Student: The target is an MmcQ/YjbR family DNA-binding protein from Chitinophagaceae: MELEVLRNACLVLKGAQEEIKWEHDLAYTIGGKMFCVTSIEGPHSFSCKVPDERFEELTQVPGIEPAPYLARAKWVLVTPECNWKTSQKLDLARESYRLVGAKLTKKQKTELGLL

The starting design is a 93-residue minibinder: SVEETLDIILNGPESGDELEYMVGGFLNKVVASIIKKNPGLKPLAMSFKKEMDALLAEYSIMAESKDPKVRRRGRELLAITYLLIVAFSRKYN

Predicted starting complex, target first:
Amino acid sequence: MELEVLRNACLVLKGAQEEIKWEHDLAYTIGGKMFCVTSIEGPHSFSCKVPDERFEELTQVPGIEPAPYLARAKWVLVTPECNWKTSQKLDLARESYRLVGAKLTKKQKTELGLL
Amino acid sequence: SVEETLDIILNGPESGDELEYMVGGFLNKVVASIIKKNPGLKPLAMSFKKEMDALLAEYSIMAESKDPKVRRRGRELLAITYLLIVAFSRKYN
């Protein structure tokens, strides 16, 4: 999956912003919290949060692995070896947005129009 | 810069998990660069990575503590861990 495809799918989400973090990471954030991370220089891989109960099954999918340093937080890395359809990969990023957004404060949700 | 990263670790809004990701990512890049430049240093770099990964795991948990003294101590230890990685990079990279 091309970076521009991931970028467009993330930035269409209400309140989502793009940030360069720690010099080399491209993060998509909601309310200042990252929900999807990729490398500026990297291959077409990305990391995102998944539901706790789906983590084990998702990490058994070829091309999906525990995210380095984020596995305890139940993030997965989706690599180019994952042969899922682009829409399925993007659904993981969209679900991450919902999971991270749900943990924002009521004030933040109201300010961002997330109810 | 080192100073900016220390400020983030000590005073920033990041969670312990986000700090572990940030410092761990830097560690991986440092180790990969050392091994690429001097493959003979691979055993040393991998041993260092193993030690730093253990510290990152412990201190990121502390940085998530509900006890503000433990949480602050965890952030201080993460900052020290980061500085050890900087020093290692300056010596071997």

Where do they meet?

Tutor: Every structure and binding effect here is computed, not measured. The target's site includes Lys21, His24, Asp25, Lys33, Met34 and Val37 on strands, and Trp22, Tyr69, Leu70, Arg72 and Ala73 in loops. The binder faces it mainly with helices 2 and 3.

Student: If the binder carries Asp17Asn/Glu18Gln, does binding get stronger?

Tutor: No, predicted binding stays about the same, so the start remains the parent sequence. Both helix 2 positions lose their negative charge. Asp17 only grazes the target, whereas Asn17 hydrogen-bonds to the backbone of target Tyr69, without evident benefit. Gln18 rests against target Met34, as the glutamate does.

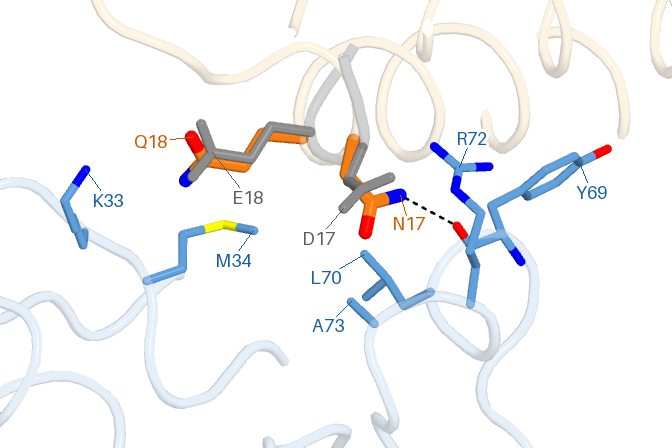
Asp17Asn/Glu18Gln, with old side chains gray, new ones orange, and target residues, including Met34 and Tyr69, blue. Only one of the repeated predictions is pictured each time, with dashes for its possible hydrogen bonds; only those that persist from model to model count as bonds in the text.

Student: How does Asp17Ala/Asn28Asp affect the favorability of binding?

Tutor: It goes up in the prediction, and this becomes the parent sequence. On helix 2, Ala17 remains peripheral, while Asp28 keeps asparagine's hydrogen bond and packing with target Tyr69. A carboxylate may accept that bond more strongly, but either mutation could be responsible.

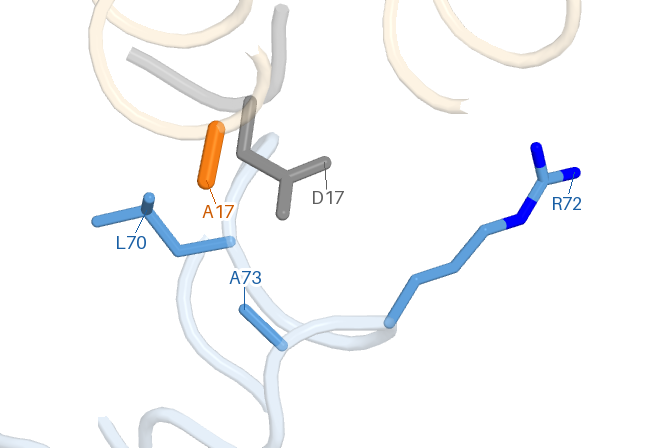
Asp17Ala beside target Leu70, Arg72 and Ala73.

Student: Is Leu27Pro/Leu56Ala better, worse or the same as the parent sequence?

Tutor: Far worse, with no reliable complex predicted. The leucines, on helices 2 and 3, only brush target Tyr69. Proline disrupts helices and alanine removes hydrophobic bulk, so the damage may be to the binder's own fold.

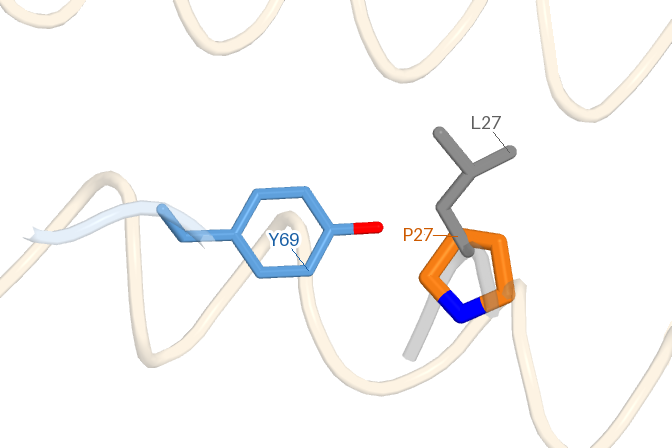
Leu27Pro beside target Tyr69.

Student: Should Tyr21Val/Ala57Gln bind worse than the parent sequence?

Tutor: Yes, it is predicted to be far worse, and its placement is uncertain. Binder Tyr21, on helix 2, nestles among target Trp22, Met34, Val37 and Leu70 and hydrogen-bonds to target Asp25. Valine lacks both the reach and the hydroxyl. That seems the likelier cause, since Ala57 on helix 3 only skims target Arg72.

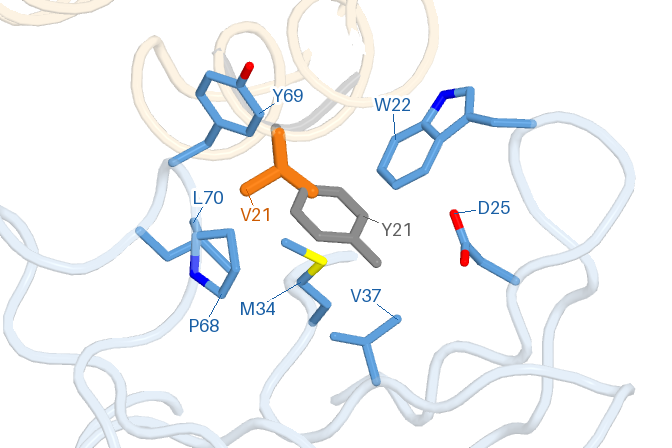
Tyr21Val laid onto the parent sequence's pose, among target Trp22, Asp25, Met34, Val37 and Leu70.

Student: Would Gly24Arg/Lys49Met strengthen binding?

Tutor: No, predicted binding weakens sharply, leaving no dependable arrangement. In the parent sequence, the Gly24 backbone on helix 2 and Lys49 on helix 3 hydrogen-bond to target Tyr69. Arginine may crowd that ring, and methionine cannot replace lysine as a donor.

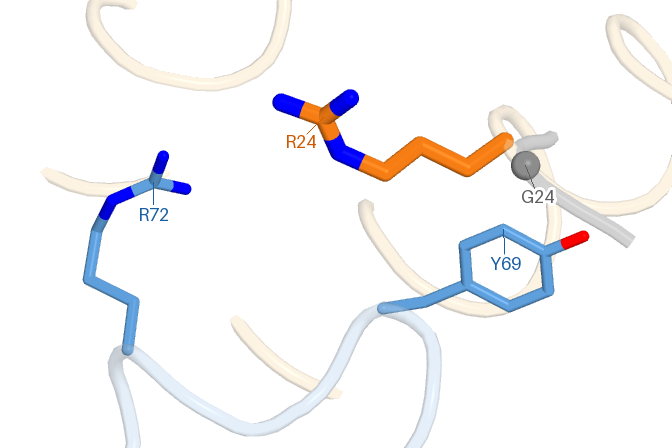
Gly24Arg with target Tyr69 and Arg72.

Student: What does Leu27Val/Lys29Val do to the favorability of binding?

Tutor: It goes down in the prediction. Binder position 27 still grazes target Tyr69, while 29 stays near target His24 but loses its faint touch on target Trp22. These small shifts explain little; valine's poor helix-forming tendency may unsettle helix 2.

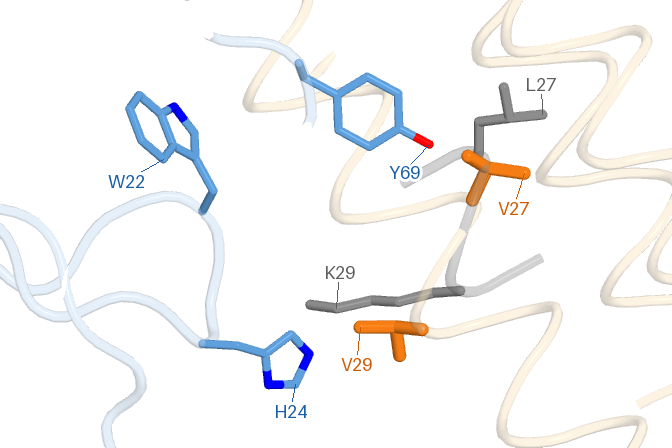
Leu27Val/Lys29Val near target Trp22, His24 and Tyr69.

Student: Is Glu20Arg/Ile61Lys better, worse or the same?

Tutor: Far worse by prediction, with no trustworthy docking. In the parent sequence, Glu20 on helix 2 lies against target Tyr69, and Ile61 on helix 3 against target Arg72. Both mutations bring positive charge toward that arginine, so repulsion is plausible.

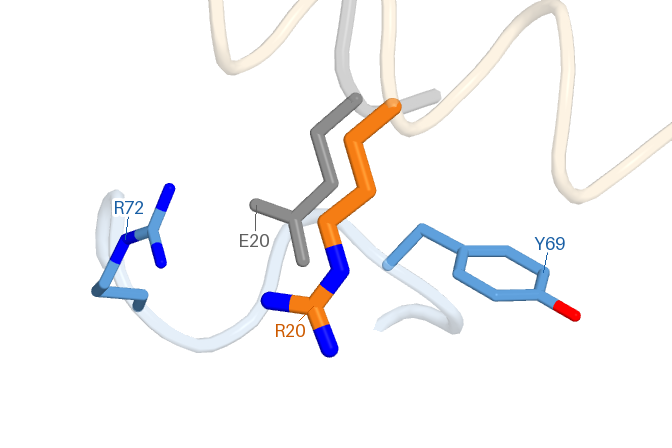
Glu20Arg with target Tyr69 and Arg72.

Student: Should we expect Gly25Trp/Ala57Tyr to bind worse?

Tutor: Yes, far worse, and the modelled complex is unreliable. Binder Gly25, on helix 2, lightly touches target Tyr69, as binder Ala57 does target Arg72. Large rings at these small positions probably keep the helices from seating.

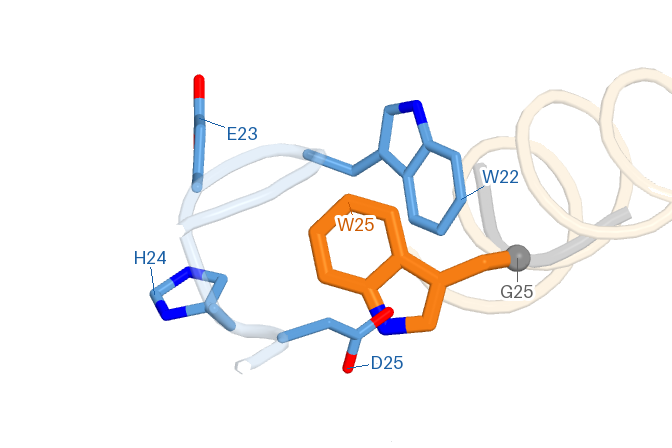
Gly25Trp near target Trp22, Glu23, His24 and Asp25.

Student: With Pro13Glu/Tyr21His, does binding get stronger?

Tutor: No, it is predicted to weaken. Of the tyrosine's partners, binder His21 retains only target Leu70, suggesting that this smaller, more polar ring fills the pocket poorly. In the binder's loop, position 13 loses its backbone hydrogen bond to target Lys33, and Glu14 its salt bridge to target Lys21.

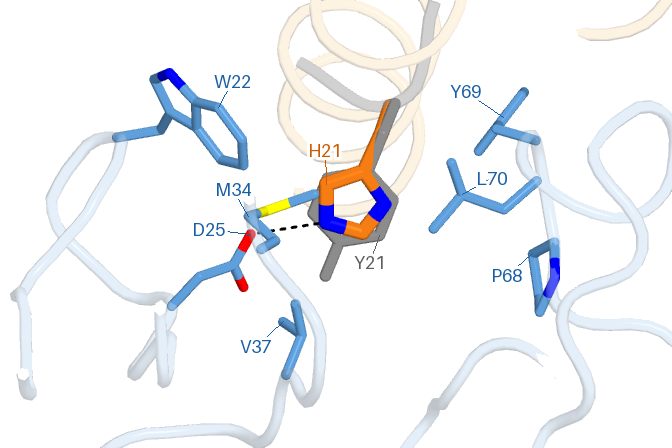
Tyr21His among target Trp22, Asp25, Met34, Val37 and Leu70.

Student: How is favorability affected by Glu14Gln/Glu20Phe?

Tutor: It drops steeply in the prediction, with no clear binding mode. Glutamine cannot keep the binder loop's salt bridge to target Lys21, and phenylalanine may fit badly beside target Tyr69. This round cannot separate those effects.

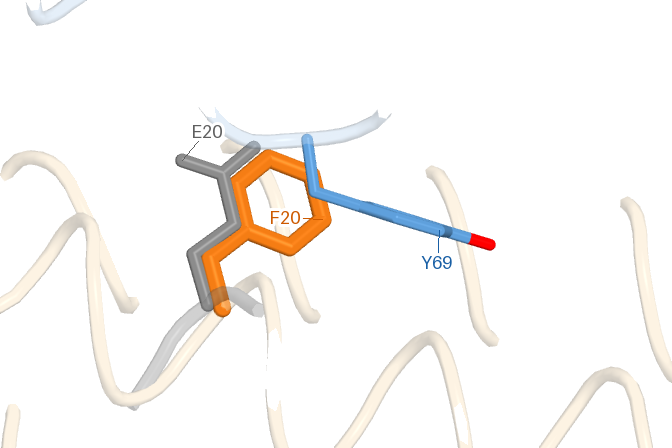
Glu20Phe beside target Tyr69.

Student: How does Lys69Glu/Arg75Lys compare with the parent sequence?

Tutor: Predicted binding is about the same, so it is not kept. Both binder positions lie on helix 4 and make no lasting target contact before or after, which may be why even a charge reversal is tolerated.

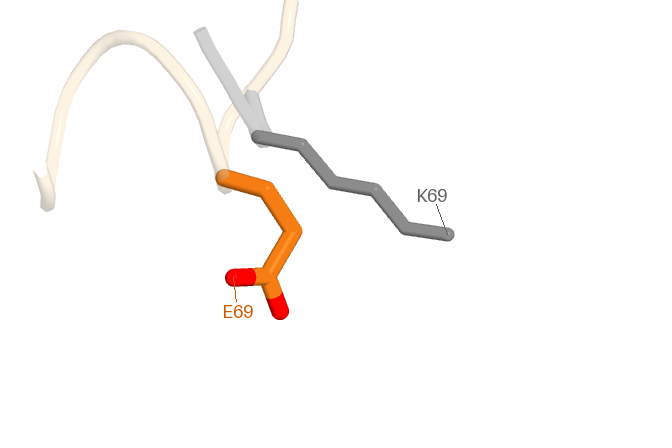
Binder Lys69Glu, with no target residue close enough to draw.

Student: Should Ala57Lys/Arg90Lys bind worse?

Tutor: Yes, it is predicted to bind worse. Binder Lys57 presses against target Arg72, which alanine only skims, but the added contact pairs like charges, a likely cost. Position 90, on helix 4, has no steady target partner either way.

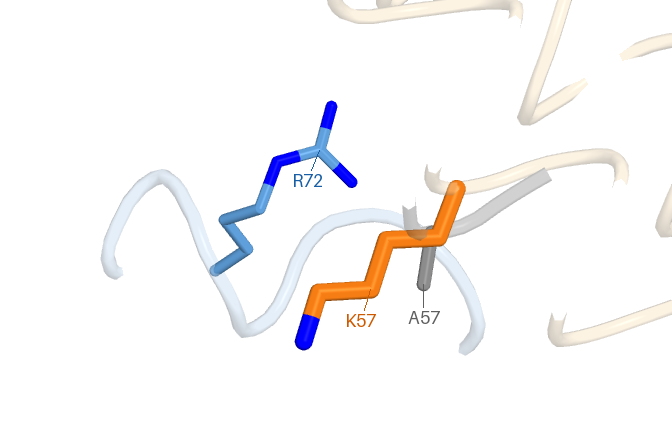
Ala57Lys beside target Arg72.

Student: Would a binder carrying Glu20Ala/Tyr21Met hold more tightly?

Tutor: No, predicted binding is far weaker, with no convincing complex. Alanine offers less surface to target Tyr69. Methionine is hydrophobic, but has neither a ring to lay against target Trp22 nor a hydroxyl for target Asp25. Both losses may contribute.

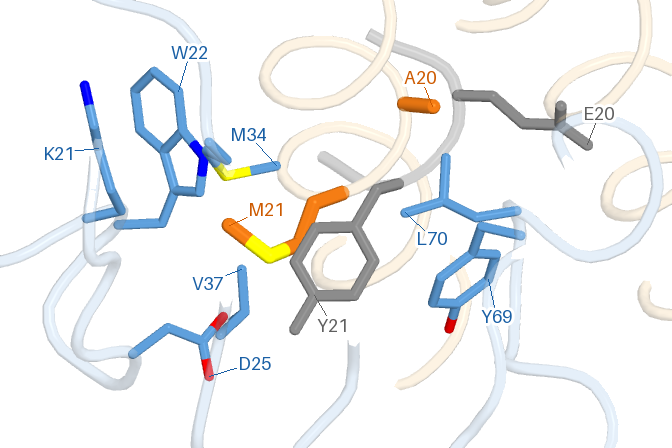
Glu20Ala/Tyr21Met with target residues including Trp22, Asp25 and Tyr69.

Student: What happens to favorability with Ser15Asp/Glu58Arg?

Tutor: It rises in the prediction, and both mutations join the parent sequence. In the binder's loop, Ser15 hardly reaches target Lys33, whereas Asp15 forms a salt bridge with it, as binder Glu18 now does too. Position 58 on helix 3 has no steady target contact before or after, so the loop mutation is the likelier contributor.

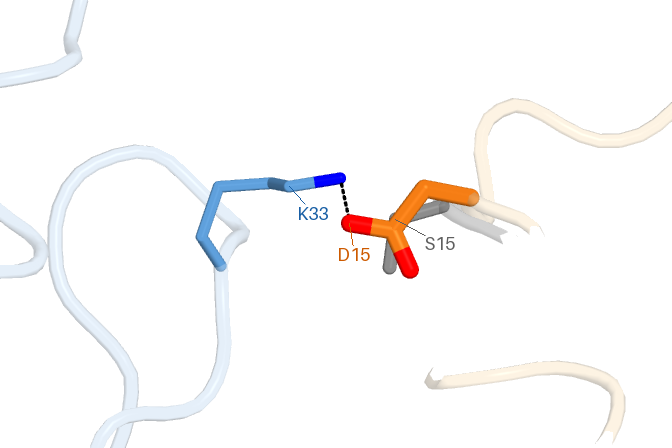
Ser15Asp beside target Lys33.

Student: Is Lys29Arg/Ile61Asp better, worse or the same?

Tutor: Better, by prediction, and it is carried forward. Binder Arg29 lies against target His24, which lysine only brushes, perhaps because its flat guanidinium suits the ring. Binder Asp61 trades isoleucine's packing for a salt bridge with target Arg72. Either or both could help.

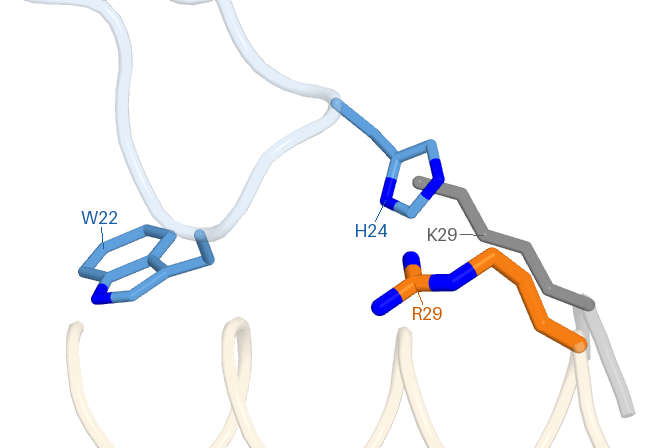
Lys29Arg near target Trp22 and His24.

Student: Should Gly24Phe/Arg29Gly bind worse than this parent sequence?

Tutor: Yes, far worse in the prediction, which cannot place it reliably. Binder Gly24 sits close to target Tyr69, where phenylalanine may find no room. Gly29 removes the side chain that meets target His24 and may loosen helix 2.

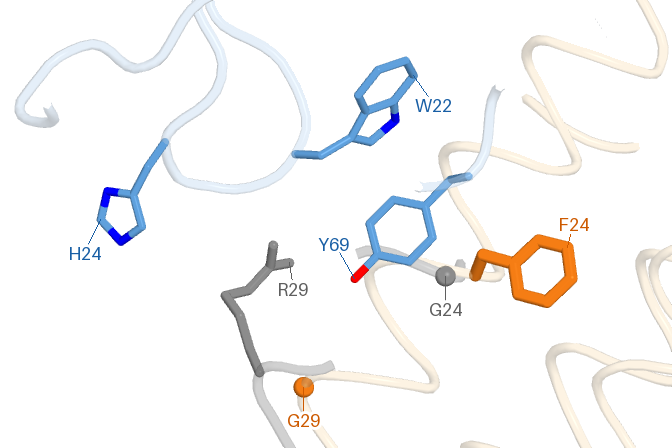
Gly24Phe/Arg29Gly with target Trp22, His24 and Tyr69.

Student: Which design is best overall?

Tutor: The one carrying Ser15Asp/Asp17Ala/Asn28Asp/Lys29Arg/Glu58Arg/Ile61Asp, which has a confidently modelled interface and is predicted to bind far better than the start: SVEETLDIILNGPEDGAELEYMVGGFLDRVVASIIKKNPGLKPLAMSFKKEMDALLARYSDMAESKDPKVRRRGRELLAITYLLIVAFSRKYN

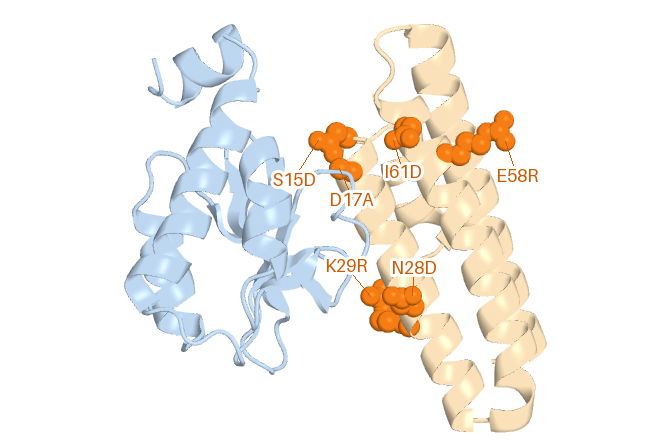
The final complex, with the target pale blue, the binder pale orange, and side chains that differ from the start as orange spheres.

Student: What does this target want from a binder?

Tutor: The predictions favor tyrosine at binder position 21, its ring among target Trp22, Met34, Val37 and Leu70 and its hydroxyl toward target Asp25. Binder Met22 also covers target Trp22, and binder Arg29 meets target His24. Around target Tyr69, they favor packing from binder Glu20 and hydrogen bonds from binder Asp28, Lys49 and Asp53.

They also favor acids facing the target's positive residues: binder Glu14 for target Lys21, binder Asp15 and Glu18 for target Lys33, and binder Glu20 and Asp61, supported by a hydrogen bond from Ser60, for target Arg72.

In the binder, they argue against bulk at Gly24, Gly25 and Ala57, positive charge at 20, 57 and 61, and poor helix formers at 27 and 29. Since every round pairs its mutations, each single-position preference remains an inference.